# Substitutions in a minibinder against a Microbacteriaceae nucleotidyltransferase

Target nucleotidyltransferase: MPQIIDTAVQVELSADGDPLAFVWDRFEHTIIGQPQAVFTRTRWWEDAGTPTRIDTELWRVDAARGGEDQHRYDLRHDADGTWVLSLDWG

Starting binder: SIARLKRAFRRRLAEALRGYDYRIVMRRNDRGDYVYNILAYGRYANYYYYIRLDPEFRLKEFEVRRLN

Structure prediction before any mutation:
């Protein structure tokens, strides 16, 4: 069962701009294989009237906690430069 | 750098898709190519784009298909 985390994390990036690792819950999580980036533009309903379009950047990664415990995670990269670990898929 | 080329390409895609909602998925394949799969949602038509760039970020394949 996926676990919602929604916590800001520090992310180490490669020279190509891909996530290599992130630190969460006192462990470095090393990213394995090829991350997948998903860029969306969709409507967002905040007020009555014309919806605002919202752009999002999401990275789906497999990562090993402490070098061993591999899970699939969603990392969101927000417009302010913040990275959020949004979801742990197990 | 590749990072700058990737950012520039994302900006060009967003501009080309002005007026559309979209979902762009980028991944690397076994050869290190950059593969983009794009769904673009317009008012009257939806499109699928497949774009493949080599490891030096040079265009190698480009396909577009109208979905409706």
């Amino acid at each position: 069962m996926p676990q919602i985390i929604d916590t800001a994390v520090q992310v180490e990036l490669s020279a190509d701009g891909d996530p290599l690792a992130f630190v969460w819950d006192r462990f470095e999580h090393t990213i394995i294989g090829q991350p997948q980036a998903v860029f969306t533009r969709t409507r967002w309903w905040e007020d009555a009237g014309t919806p605002t379009r919202i752009d999002t950047e999401l990275w789906r990664v497999d990562a090993a906690r402490g070098g061993e415990d591999q899970h699939r995670y969603d990392l969101r990269h927000d417009a302010d430069g913040t990275w959020v670990l949004s979801l742990d898929w197990g | 750098s590749i990072a700058r080329l990737k950012r520039a390409f994302r900006r060009r895609l967003a501009e080309a898709l002005r007026g559309y909602d979209y979902r762009i998925v980028m991944r690397r394949n076994d050869r290190g190519d950059y593969v983009y799969n794009i769904l673009a949602y317009g008012r009257y038509a939806n499109y699928y784009y497949y774009i493949r760039l080599d490891p030096e970020f040079r265009l190698k394949e480009f396909e577009v298909r109208r979905l409706n």

All structures and outcomes here are computed predictions, none confirmed by experiment.

## Candidate 1

What happens to binding when the binder carries Gly19Ile and Asp21Ser?

Prediction: It probably deteriorates sharply, with no reliable pose. Asp21, in the binder's first strand, forms salt bridges with the target's Arg43 and Arg53, which serine cannot do. Bulk at loop residue Gly19 may also interfere.

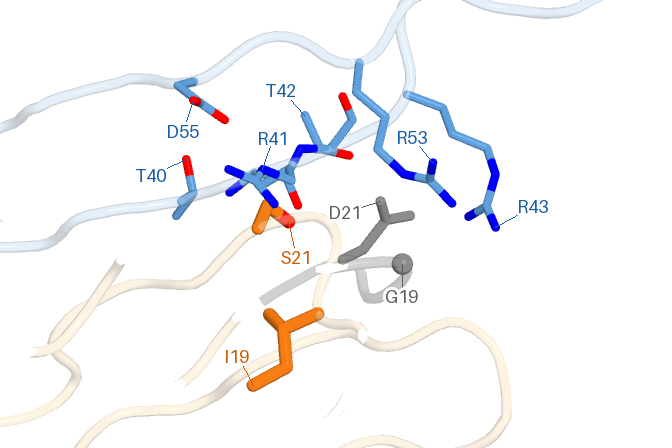
Gly19Ile and Asp21Ser overlaid on the earlier pose near target Arg41, Arg43 and Arg53, with old side chains gray, new ones orange and target residues blue. Dashes in these pictures mark polar contacts in a single prediction; the discussion ignores those that don't recur across predictions.

## Candidate 2

Do Asp21Tyr and Arg28Tyr make this a better binder?

Prediction: No, a far worse one, without a dependable pose. Neutral tyrosines give up Asp21's charge pairing and, further along the strand, Arg28's salt bridge to target Asp16. Either loss could matter.

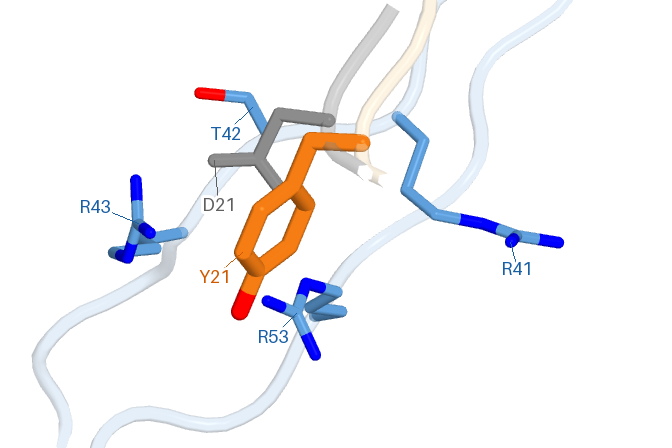
Asp21Tyr overlaid on the earlier pose near target Arg43 and Arg53.

## Candidate 3

If you tried Ala3Leu and Ile24Leu, what would you anticipate?

Prediction: Essentially no change. Helix position 3 still touches target Asp16, while Leu24 keeps isoleucine's packing and backbone hydrogen bond with target Phe39. The binder's Arg10 loses its salt bridge to target Glu57 at no apparent cost. The starting design remains the current lead.

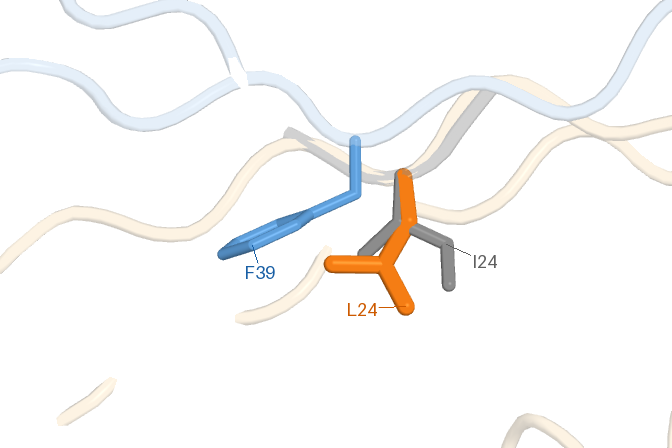
Ile24Leu beside target Phe39.

## Candidate 4

Do Asp21Arg and Ile24Leu improve complementarity with the target?

Prediction: No, binding worsens greatly and the pose becomes uncertain. Leu24 is tolerated in candidate 3, so suspicion falls on Arg21, which would put positive charge among the target's arginines.

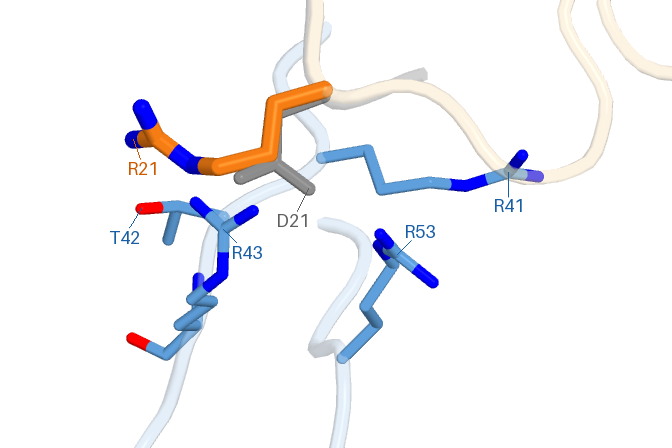
Asp21Arg overlaid on the earlier pose near target Arg41, Arg43 and Arg53.

## Candidate 5

Does binding survive Ile2Phe and Arg10Gln intact?

Prediction: No, it weakens drastically, leaving no trustworthy pose. In the binder's first helix, Ile2 rests against target Asp16 and Arg10 against target Phe39. Since the Glu57 salt bridge seems dispensable, disturbed packing at either position is a plausible cause.

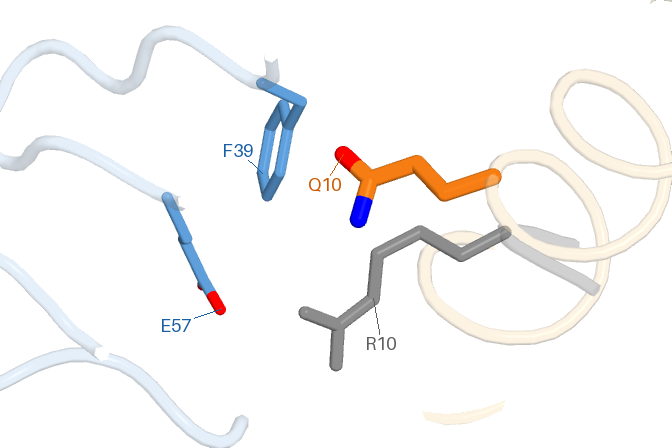
Arg10Gln near target Phe39 and Glu57.

## Candidate 6

What happens to binding with Arg23Tyr and Ile24Thr?

Prediction: It probably falls steeply, and the placement is unreliable. The binder's Arg23 lies against target Val38 and Thr40. Tyrosine may fit poorly there, or the smaller, polar Thr24 may cover target Phe39 less well.

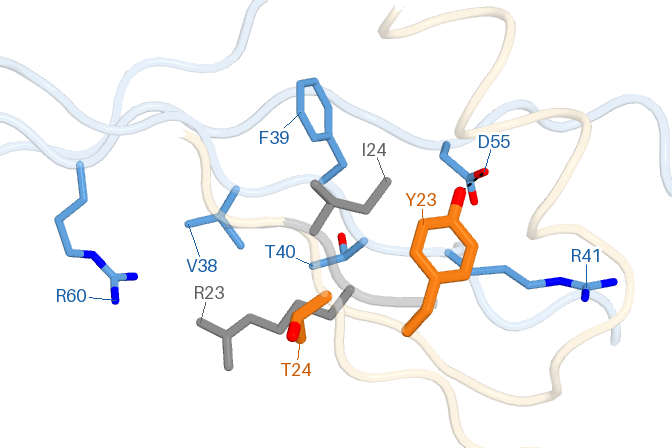
Arg23Tyr and Ile24Thr near target Val38, Phe39 and Thr40.

## Candidate 7

Do Ala3Arg and Leu17Phe make a better binder?

Prediction: No, a much worse one, with no convincing pose. Both enlarge helix residues: Ala3 touches target Asp16, and Leu17 only grazes target Arg41. These contacts do not explain the decline.

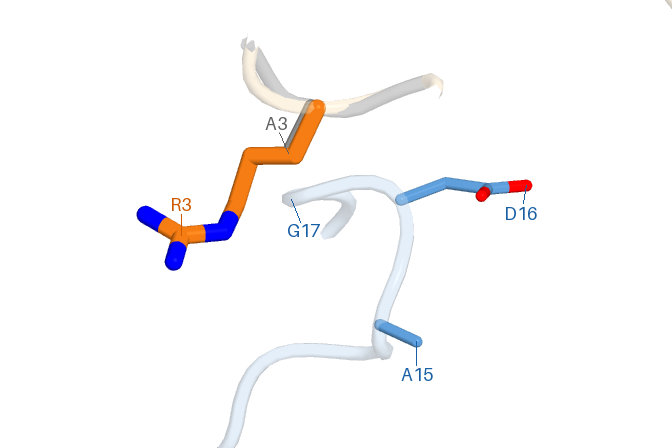
Ala3Arg overlaid on the earlier pose near target Asp16.

## Candidate 8

What would you anticipate from Met26His and Arg27Gln?

Prediction: A large decline, with the pose in doubt. The binder's Met26 nestles against target Ala37 and Trp59, which may suit a flexible, nonpolar chain better than histidine. Neighboring Arg27 makes little contact, but its replacement could contribute.

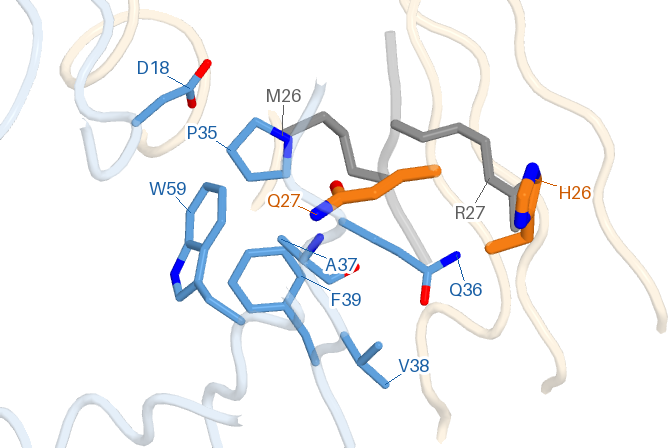
Met26His and Arg27Gln overlaid on the earlier pose near target Gln36, Ala37 and Trp59.

## Candidate 9

Do Lys6Arg and Val64Arg improve complementarity?

Prediction: Yes, binding improves, and this becomes the current lead. In the helix, Arg6 keeps lysine's salt bridge to target Asp18 and hydrogen bond to the Asp16 backbone, and adds packing on Asp16. The binder's Ala14 and Leu17 gain backbone hydrogen bonds to target Arg41, although Asp21 and Arg28 lose their salt bridges. Position 64, in the fourth strand, makes no lasting contact, so Arg6 is the likelier contributor, though it is not tested alone.

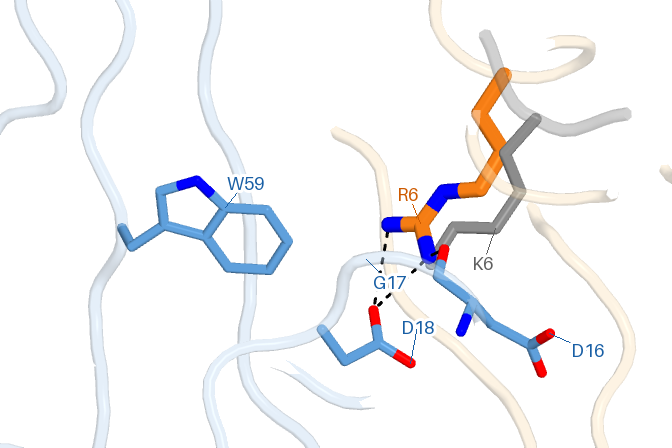
Lys6Arg near target Asp16 and Asp18.

## Candidate 10

Does binding survive Arg6Asp and Ile24Tyr intact?

Prediction: No, it weakens severely and no clear pose emerges. Asp6 would face the target's Asp16 and Asp18 with like charge, while tyrosine may crowd target Phe39.

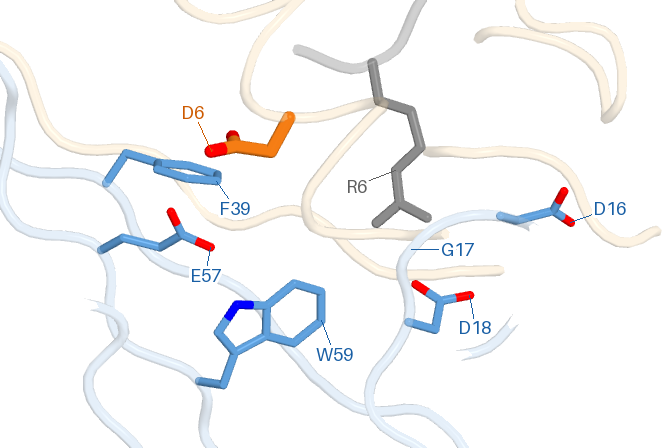
Arg6Asp overlaid on the earlier pose near target Asp16 and Asp18.

## Candidate 11

What happens to binding with Ala3Lys and Arg11Glu?

Prediction: It probably deteriorates. Lys3 reaches target Gly17 as well as Asp16, but the binder's Arg6 stops packing on Asp16, perhaps displaced. Helix position 11 has no steady contact before or after, though its charge reversal could act indirectly.

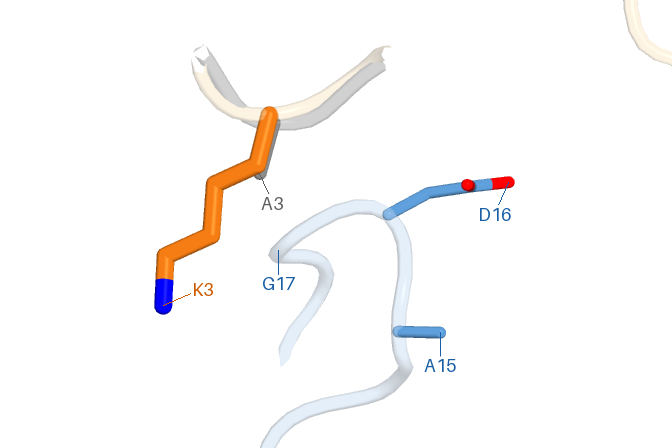
Ala3Lys near target Asp16 and Gly17.

## Candidate 12

Do Ile2Leu and Tyr22Trp make a better binder?

Prediction: No, a far worse one. Position 2 moves from target Asp16 to Phe39 and Ile54. Strand residue Trp22 keeps tyrosine's contacts with target Phe39, Thr40 and Arg41, but the binder's Ala14 and Asp21 lose their hold on Arg41, possibly because of the larger ring.

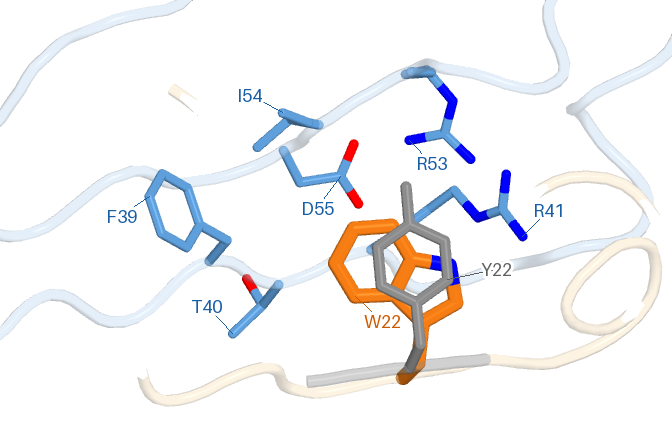
Tyr22Trp near target Phe39, Thr40 and Arg41.

## Candidate 13

What would you anticipate from Arg6Gln and Tyr20Arg?

Prediction: A steep decline, without a credible pose. Gln6 cannot form a salt bridge with target Asp18. Loop residue Tyr20 makes a backbone hydrogen bond to target Arg41, which might repel an arginine placed there.

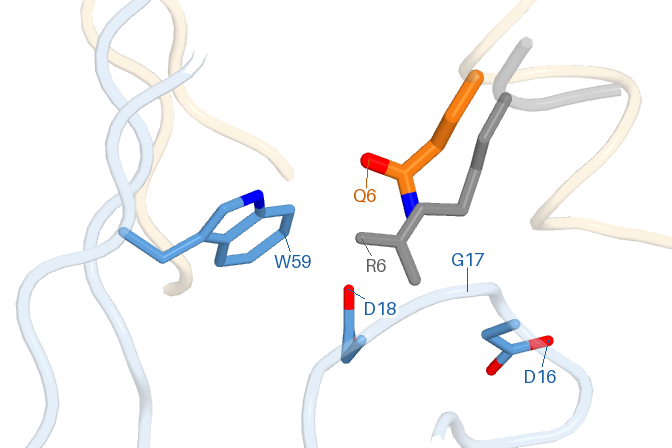
Arg6Gln near target Asp16 and Asp18.

## Candidate 14

Do Gly19Asp and Arg23Val improve complementarity?

Prediction: Yes, binding improves, and both pass into the current lead. Val23 only brushes target Val38, Phe39 and Thr40, but it suits a strand and removes a positive charge near target Arg60. Asp19 has no steady contact, yet may complement the target's nearby arginines. The binder's Asp21 regains its salt bridge to target Arg43. Either substitution could be responsible.

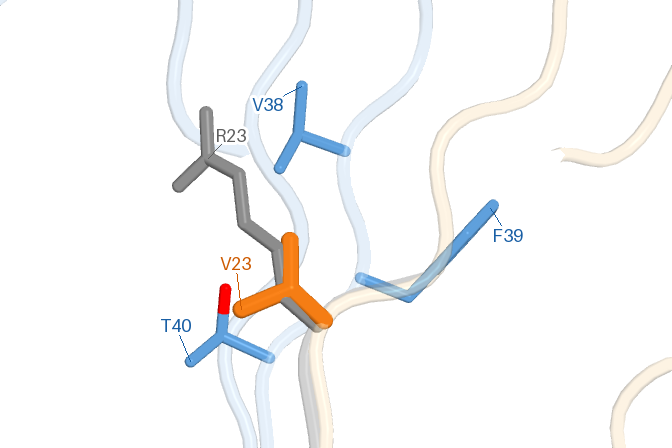
Arg23Val near target Val38, Phe39 and Thr40.

## Candidate 15

Does binding survive Tyr20Met and Tyr34Trp intact?

Prediction: No, it weakens greatly, and the binder shifts. Tyr34, in the second strand, only skims target Asp16, whereas Trp34 presses against target Trp59. Met20 makes a backbone hydrogen bond to target Arg41. These gains seem outweighed as the binder loses Asp21's salt bridge and Ile24's packing on target Phe39.

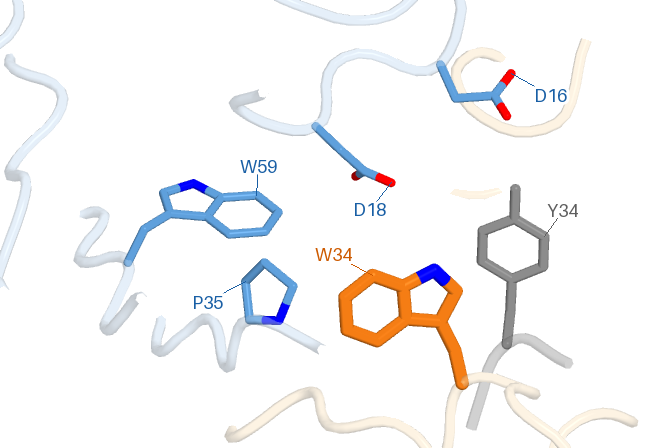
Tyr34Trp near target Asp16 and Trp59.

## Candidate 16

What happens to binding with Arg10Leu and Met26Ser?

Prediction: It probably drops sharply, with no settled pose. Leucine may not reproduce Arg10's reach to target Phe39, and small, polar serine would offer target Ala37 little packing.

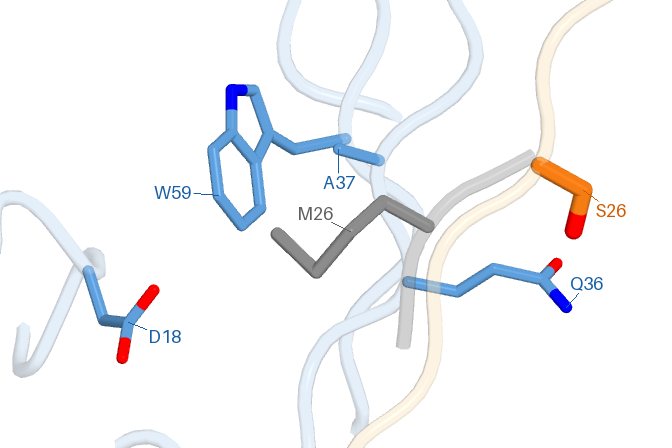
Met26Ser overlaid on the earlier pose near target Ala37 and Trp59.

## Candidate 17

Do Met26Glu and Arg27Lys make a better binder?

Prediction: No, a much worse one, lacking a reliable pose. Lys27 conserves the charge at a marginal contact. Glu26 is the likelier cause, bringing an acid to the target's nonpolar Ala37 and Trp59, near its Asp18.

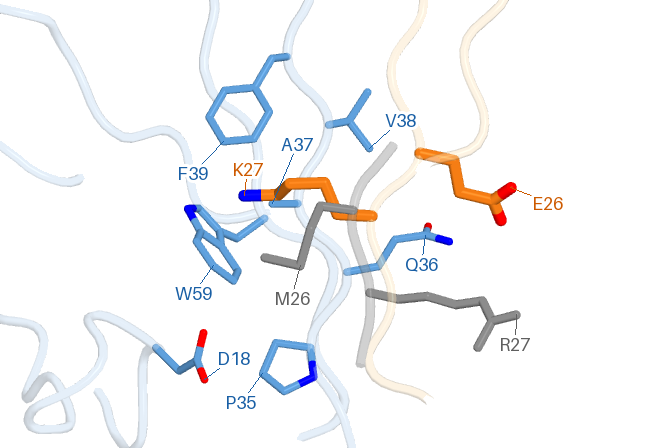
Met26Glu and Arg27Lys overlaid on the earlier pose near target Asp18, Ala37 and Trp59.

## Candidate 18

What would you anticipate from Ala8Gln and Tyr34Phe?

Prediction: An improvement, making this the current lead. Neither helix residue Gln8 nor Phe34, which drops tyrosine's hydroxyl, touches the target steadily. The binder's Met26 regains packing on target Trp59, and Asp21 on target Arg43, suggesting an indirect effect.

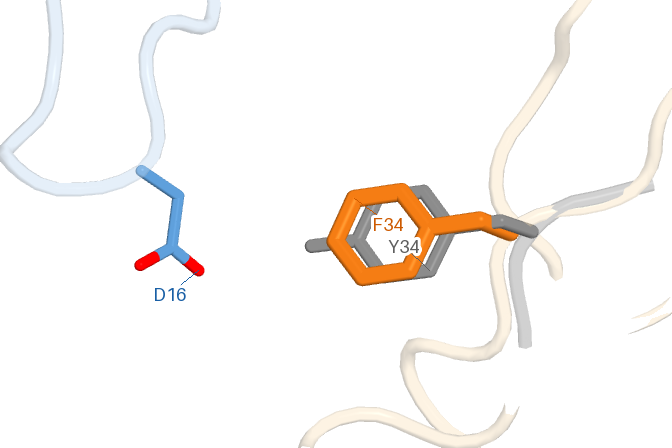
Tyr34Phe near target Asp16.

## The final design

Candidate 18 is the best overall, with a confidently modelled interface and far better predicted binding than the start. It carries Lys6Arg, Ala8Gln, Gly19Asp, Arg23Val, Tyr34Phe and Val64Arg.

Final binder: SIARLRRQFRRRLAEALRDYDYVIVMRRNDRGDFVYNILAYGRYANYYYYIRLDPEFRLKEFERRRLN

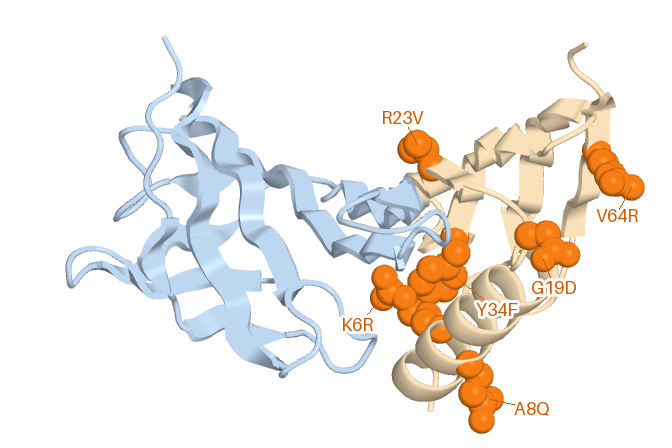
The final complex, with the target pale blue, the binder pale orange and substituted side chains as orange spheres.

## What this target wants

The predictions favor a binder strand whose positions 22, 24 and 26 pair through the backbone with target Arg41, Phe39 and Ala37. They favor tyrosine at 22, isoleucine or leucine at 24, and methionine at 26 against target Trp59.

Complementary charges flank this strand: the binder's Asp21 meets target Arg43, while its Arg6 and Arg28 face the acidic loop holding Asp16 and Asp18. Arg10 on the binder adds packing on target Phe39, and valine appears to suit position 23.

Because substitutions come in pairs, individual effects remain inferences. With that caution, the predictions argue against removing or reversing the charges at binder positions 6 and 21, placing polar residues at 24 or 26, and introducing tryptophan at 22 or 34.